# Minibinder mutations against a bacterial Nudix hydrolase domain-containing protein

Target sequence: MSHPLPVRDAVSAGGVVWRRDHAGHVEFVLCGRTAERTWVLPKGTPDAGETLAQTALREVREETGLEVEIGDQLPTIDYWFVAGGYRFHKYVHHWLMTPSGGNTDDHDAEFDEVRWMPAGEAYRALSYENERRVLSRAASTLGQPL

Starting binder sequence: MKKELRKKILELLLEIAKEPGKREEAKKELVELAKNAKNKEEAEVFINAFFDFIDNYRPGGLDEELLKEIMSALMENLRKFFEEEEEQ

In silico complex, binder last:
């Protein structure tokens, strides 16, 4: 009977920032890294003392340059990863968010570009399946076909 | 500082995943960065960057064995910063 490996949590929180254009179609904000040719949703890890919602707001504001208001939470992604002498449990939390100010040109240096995209374009541009699933759930909640 | 370290870690992880010819060199560089970690805060940057990479890249079919190898190599240098928590 072996001793179970210790557990360490790994947590990220972020957001799906959305707006409607003048025709009523949903747009989403994505963050891009040109060298990797990737587009991702904004997210990051908690600072000491933050709730997950506070983390999501801070990371989205920092990474996109936008001021945002938090809305409904989207389904959480989680998985286990066992390596390096630990059982890691990773959680990724997302909220819908709406812009209330700011400018995507003021994004932080982690990304080369932050861009509003029509919902269908954003879905196709996202580099990773898990994030495409999150965006699909967001679009469904907003009544926006992709 | 933490943002620059994080960016470099993510770049190396991507090279390991997508550039087989550069994989061993990128792994060595990543391990060297981990050897130079000064404290728990910097060690957590590696852990967090690793999992953020997995979150965003994993559906592309990365070899799980390779990912475990990378984390194990990192933890050889980083676990000392976490062992103090376990004594509480």
């Amino acid at each position: 009977m072996s001793h179970p490996l210790p557990v360490r949590d790994a947590v990220s929180a972020g957001g799906v920032v959305w707006r409607r254009d003048h025709a009523g179609h949903v747009e989403f904000v994505l963050c891009g890294r040109t060298a990797e040719r990737t587009w991702v949703l904004p997210k990051g890890t908690p600072d000491a003392g933050e709730t997950l919602a506070q983390t999501a707001l801070r990371e989205v504001r920092e990474e996109t340059g936008l001021e945002v208001e938090i809305g409904d939470q989207l389904p959480t992604i989680d998985y286990w990863f066992v390596a390096g002498g630990y059982r890691f449990h990773k959680y990724v939390h997302h909220w819908l968010m709406t812009p209330s100010g700011g400018n995507t040109d003021d994004h932080d240096a982690e990304f080369d570009e932050v861009r509003w995209m029509p919902a269908g374009e954003a879905y196709r541009a996202l580099s990773y399946e898990n994030e495409r699933r999150v965006l699909s759930r967001a679009a469904s909640t907003l009544g926006q076909p992709l | 500082m933490k943002k620059e370290l994080r960016k470099k870690i993510l770049e190396l992880l991507l090279e390991i995943a997508k550039e087989p010819g550069k994989r061993e060199e990128a792994k060595k560089e990543l391990v060297e960065l981990a050897k130079n970690a000064k404290n728990k805060e910097e060690a957590e940057v590696f852990i967090n960057a690793f999992f953020d990479f997995i979150d965003n890249y994993r559906p592309g079919g990365l070899d799980e064995e390779l990912l475990k190898e990378i984390m194990s190599a990192l933890m050889e240098n980083l676990r000392k910063f976490f062992e103090e928590e376990e004594e509480q």

All structures and effects on binding described here were predicted by a model, and none was measured in a laboratory.

## Trial 1: K68E and M71F

Predicted affinity for the target after K68E and M71F: reduced. Both helix 4 positions still lay against target Phe81 and Ala83, and Phe71 also retained target Phe88. The rigid ring or the reversed charge may have fitted less well, but their effects were not separated. The starting design remained the parent sequence.

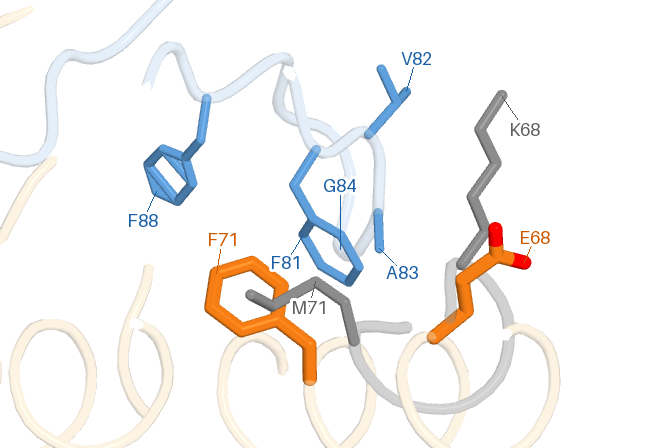
K68E and M71F near target Phe81, Ala83 and Phe88, with old side chains gray, new ones orange and target residues blue. Throughout, dashed lines are the polar contacts of just the one model drawn; only those that persist from model to model count as bonds in the text.

## Trial 2: D55I and E85D

Note on D55I and E85D: predicted binding went down sharply, and both were discarded. Binder Asp55 had formed a salt bridge with target Lys90 and a hydrogen bond with target Tyr79, whereas isoleucine only rested against the tyrosine. Binder Asp85 preserved the bridge to target Arg8, making position 55 the likelier cause.

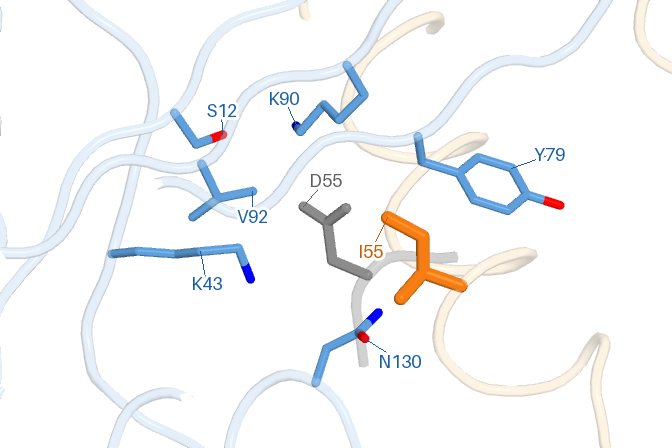
D55I among target Lys43, Tyr79 and Lys90.

## Trial 3: N48Q and F51Y

Following N48Q and F51Y, predicted binding was greatly reduced, and neither was kept. Binder Asn48 had touched target Thr45, while Phe51 sat among target Ala10, Tyr79, Phe81, Phe88 and Lys90. A hydroxyl may suit that largely nonpolar pocket poorly, but the mutant could not be placed reliably enough to tell.

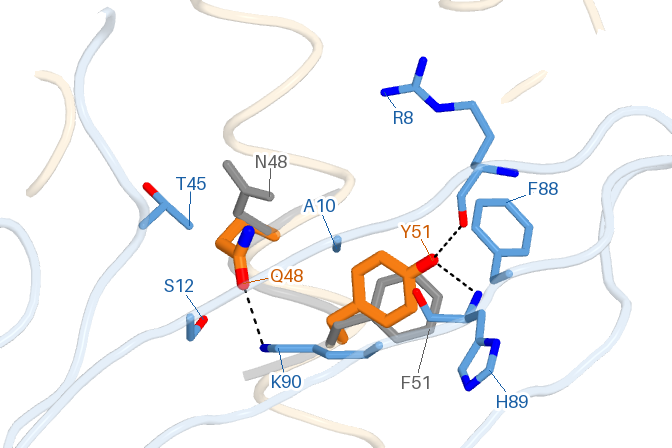
N48Q and F51Y near target Ala10, Thr45, Phe88 and Lys90.

## Trial 4: D52V

Computed affinity after D52V: essentially unchanged. Binder Asp52 had hydrogen-bonded to target Ser12 and paired with target Lys43 and Lys90; valine only grazed Ser12 and Lys90. A new hydrogen bond from binder Arg79 to the target Gly84 backbone may have offset the loss. The parent sequence kept Asp52.

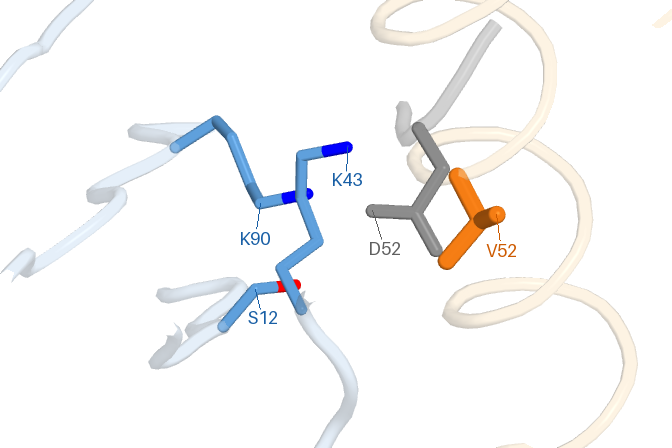
D52V beside target Ser12, Lys43 and Lys90.

## Trial 5: L14Y

Note on L14Y: modelled binding stayed about level. Leu14, in binder helix 1, had leaned on target Glu36, and the larger tyrosine also reached target Thr38. The added contact brought no evident benefit, and the mutation was not carried forward.

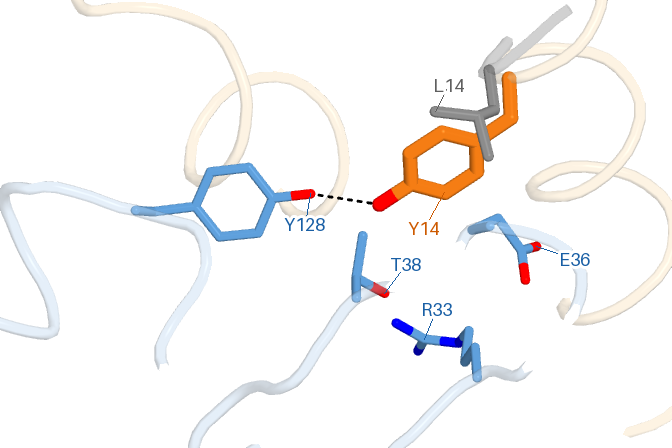
L14Y near target Glu36 and Thr38.

## Trial 6: D55H and N56M

Following D55H and N56M, predicted binding was much weaker, and the pair was dropped. Binder Asp55 and Asn56 had made polar bonds to target Lys43, Tyr79 and Lys90. Their replacements both lay against target Tyr128, with His55 also touching target Tyr79 and hydrogen-bonding to Asn130. As in trial 2, the binder's N-terminus gained contacts, suggesting that it sat differently without the aspartate.

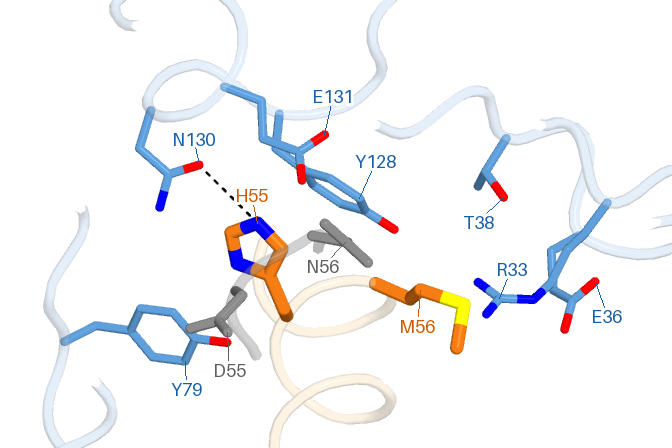
D55H and N56M near target Tyr79, Tyr128 and Asn130.

## Trial 7: K18F and S72D

Predicted affinity for the target after K18F and S72D: improved. Binder Lys18 had made no lasting contact, but Phe18 settled against target Glu36. Binder Asp72 kept the serine's hydrogen bond to the target Gly84 backbone, which binder Arg79 now also engaged, while Asn56 lost its bond to target Lys43. Either the ring's packing or the carboxylate's strength as an acceptor could explain the gain. Both mutations entered the parent sequence.

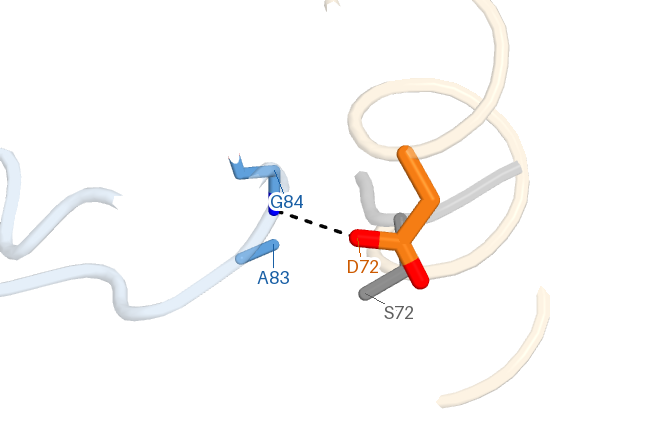
S72D beside target Ala83 and Gly84.

## Trial 8: L14I and N48H

Note on L14I and N48H: computed binding went down, so neither was retained. Binder Ile14 scarcely reached target Glu36, while His48 maintained the contact with target Thr45. Looser packing by the β-branched isoleucine or the bulk of the histidine could have been responsible.

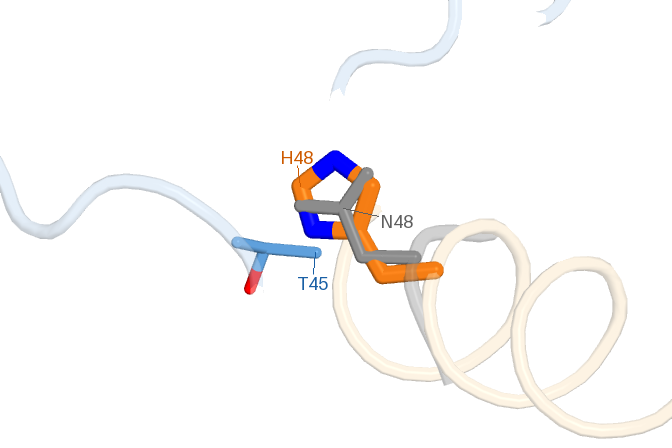
N48H next to target Thr45.

## Trial 9: P59A

Following P59A, predicted binding was practically unaltered. Binder Pro59 had rested on target Ser127 and Tyr128, and the smaller alanine reached only the serine. The tyrosine contact therefore appeared to contribute little. Proline stayed in the parent sequence.

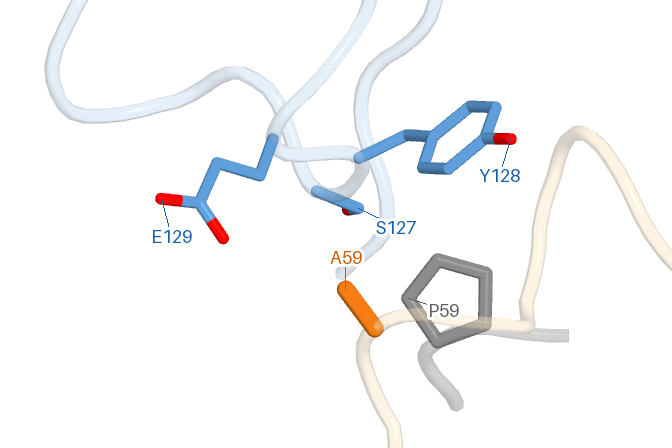
P59A near target Ser127 and Tyr128.

## Trial 10: R6L and F82I

Modelled affinity after R6L and F82I: reduced. The uncharged binder Leu6 could not replace the arginine's salt bridge to target Glu110. Binder Ile82 still touched target Arg8, but binder Glu86 lost contact with target Tyr86. Either loss may have mattered, and both mutations were discarded.

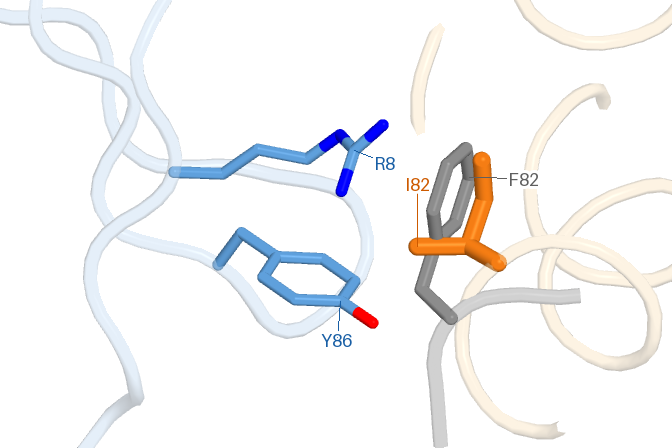
F82I near target Arg8 and Tyr86.

## Trial 11: L14R

Note on L14R: predicted binding stayed roughly where it was. Binder Arg14 preserved the packing against target Glu36 and added a salt bridge to it, but also came close to target Arg33. Attraction and repulsion may have cancelled. The parent sequence kept Leu14.

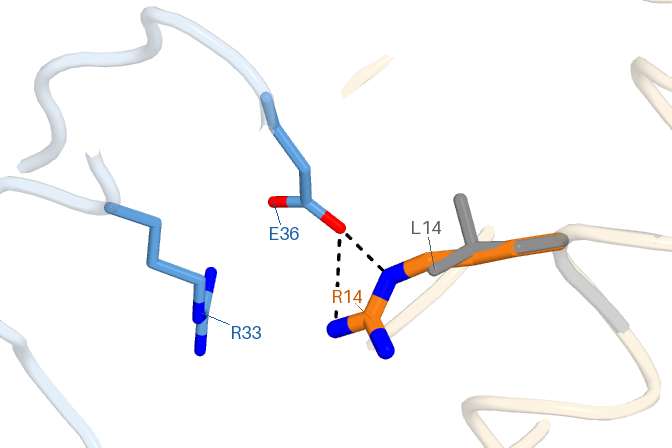
L14R near target Arg33 and Glu36, with the old binder superimposed on the new pose.

## Trial 12: M75D and E86N

Following M75D and E86N, computed binding fell steeply, and the pair was rejected. Binder Met75 had covered target Gly84 and Tyr86, and binder Glu86 had hydrogen-bonded to that tyrosine. Putting a charge at a packing site was plausibly costly, although the model gave no dependable arrangement from which to judge either mutation.

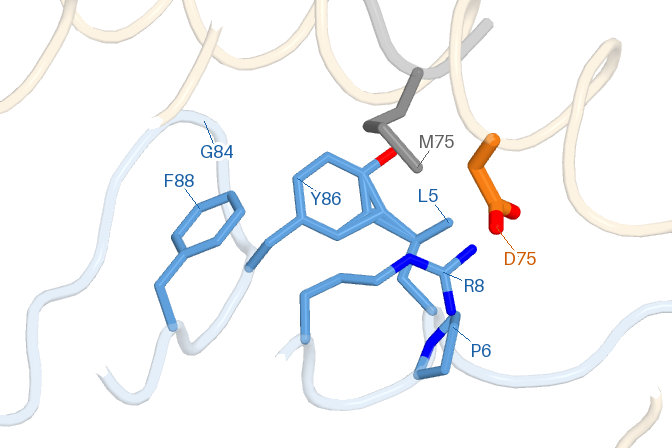
M75D near target Gly84, Tyr86 and Phe88.

## Trial 13: K40R and I54T

Predicted affinity for the target after K40R and I54T: reduced. Binder position 40 still held a positive charge near target Arg8. Binder Thr54 exchanged packing against target Phe81 for a hydrogen bond to target Tyr79, possibly a poor trade on an aromatic surface. Binder Asp55 and Arg79 also lost their respective bonds to target Lys43 and Gly84. Neither mutation was kept.

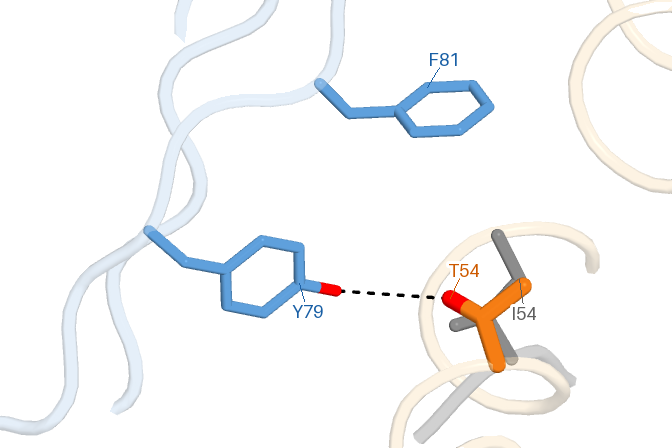
I54T beside target Tyr79 and Phe81.

## Trial 14: M75Y

Note on M75Y: modelled binding went down sharply. Binder Tyr75 retained the methionine's partners, reached target Phe88 and hydrogen-bonded to target Arg8. However, binder Glu85 lost its salt bridge to that arginine, and binder Glu86 its hydrogen bond to target Tyr86. The bulky ring probably disturbed neighboring interactions that flexible methionine allowed. Met75 was retained.

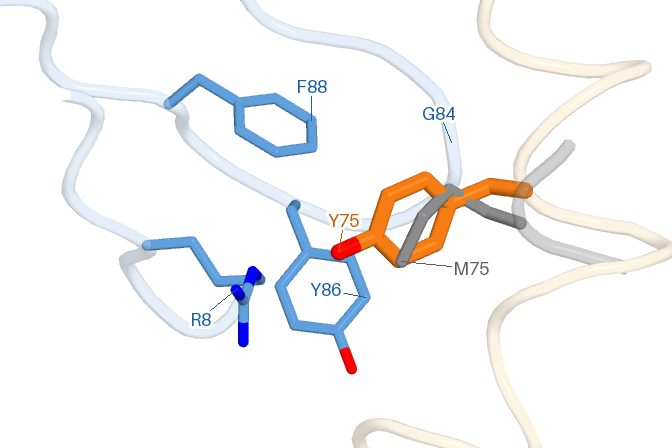
M75Y among target Arg8, Gly84, Tyr86 and Phe88.

## Trial 15: F82I

Following F82I alone, predicted binding was reduced, and the parent sequence stood. Binder Ile82 kept contact with target Arg8 and added target Tyr86, but the bridge from binder Glu85 to Arg8 disappeared. The flat phenylalanine ring may have supported the arginine better. This mutation could thus account for the decline in trial 10, leaving the effect of R6L unresolved.

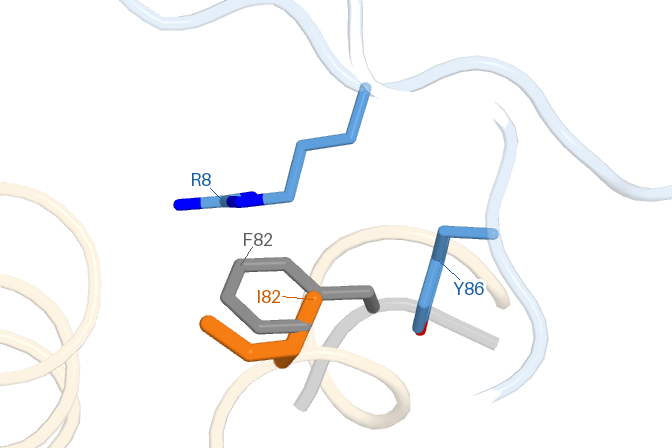
F82I beside target Arg8 and Tyr86.

## Trial 16: G60A

Computed affinity after G60A: improved. Binder Gly60 had no consistent target partner, and alanine only brushed target Glu36 and Thr38, while binder Glu86 lost its packing against target Tyr86. These contacts hardly explained the gain; alanine may instead have stabilized helix 3, since it favors helices more than glycine does. The mutation joined the parent sequence.

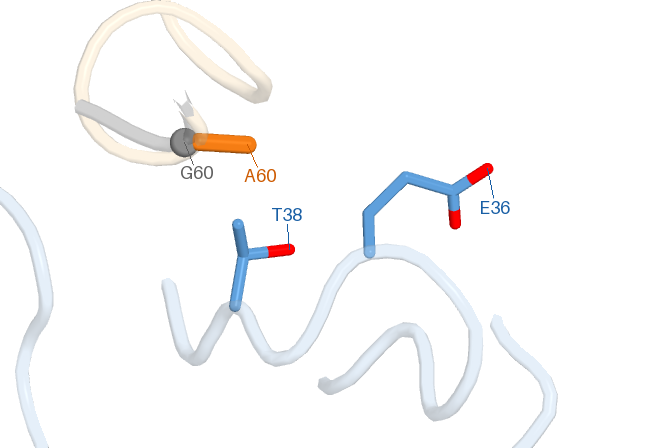
G60A near target Glu36 and Thr38.

## Trial 17: F51E and E83M

Note on F51E and E83M: predicted binding dropped greatly, and both were discarded. The mutant's position on the target was uncertain. Binder Glu83 had only skimmed target Tyr86, whereas binder Phe51 had filled the aromatic pocket, so a charge at position 51 was the more plausible cause.

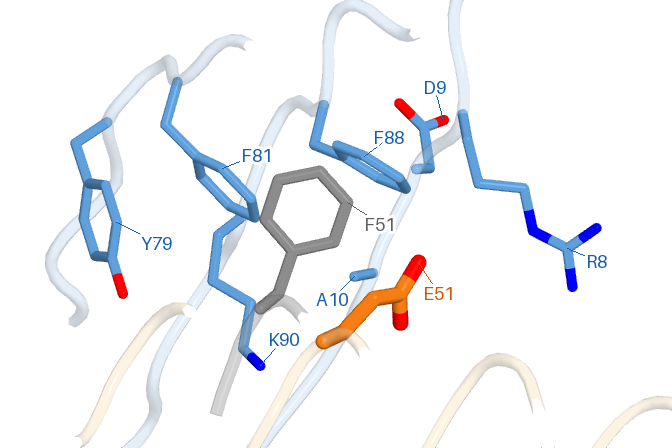
F51E among target Ala10, Tyr79, Phe81, Phe88 and Lys90.

## Final design

The best design carried K18F, G60A and S72D. It was predicted to bind far better than the starting design, and its interface was modelled with confidence.

Final binder sequence: MKKELRKKILELLLEIAFEPGKREEAKKELVELAKNAKNKEEAEVFINAFFDFIDNYRPAGLDEELLKEIMDALMENLRKFFEEEEEQ

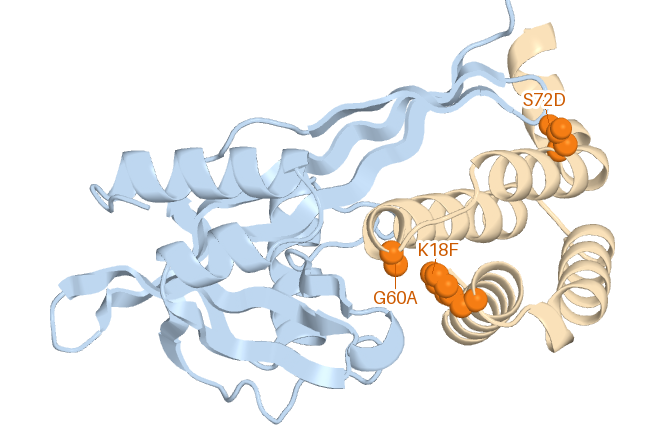
The final complex, with the target pale blue, the binder pale orange and the side chains changed from the start as orange spheres.

## What the predictions favored

The predictions favored a nonpolar core against the target's strands, with binder Ile47, Phe50, Phe51, Ile54, Leu67 and Met71 covering target Phe81 and Phe88. Beside it, they favored a carboxylate at binder position 55, facing target Lys43, Tyr79 and Lys90. Along binder helix 4, they favored flexible Met75 against target Gly84 and Tyr86, and aromatic Phe82 with acidic Glu85 at target Arg8. The gains came outside the core, from binder Ala60 and from Phe18 together with Asp72.

The clearest binder changes to avoid were tyrosine at 75 and isoleucine at 82, each unfavorable alone. More polar residues at 51 or 54, an acid at 75 and loss of the acid at 55 also fared poorly, though only tested alongside other mutations. L14Y, L14R, D52V and P59A were tolerated without benefit, so gaining or losing a contact was by itself a poor guide to predicted affinity.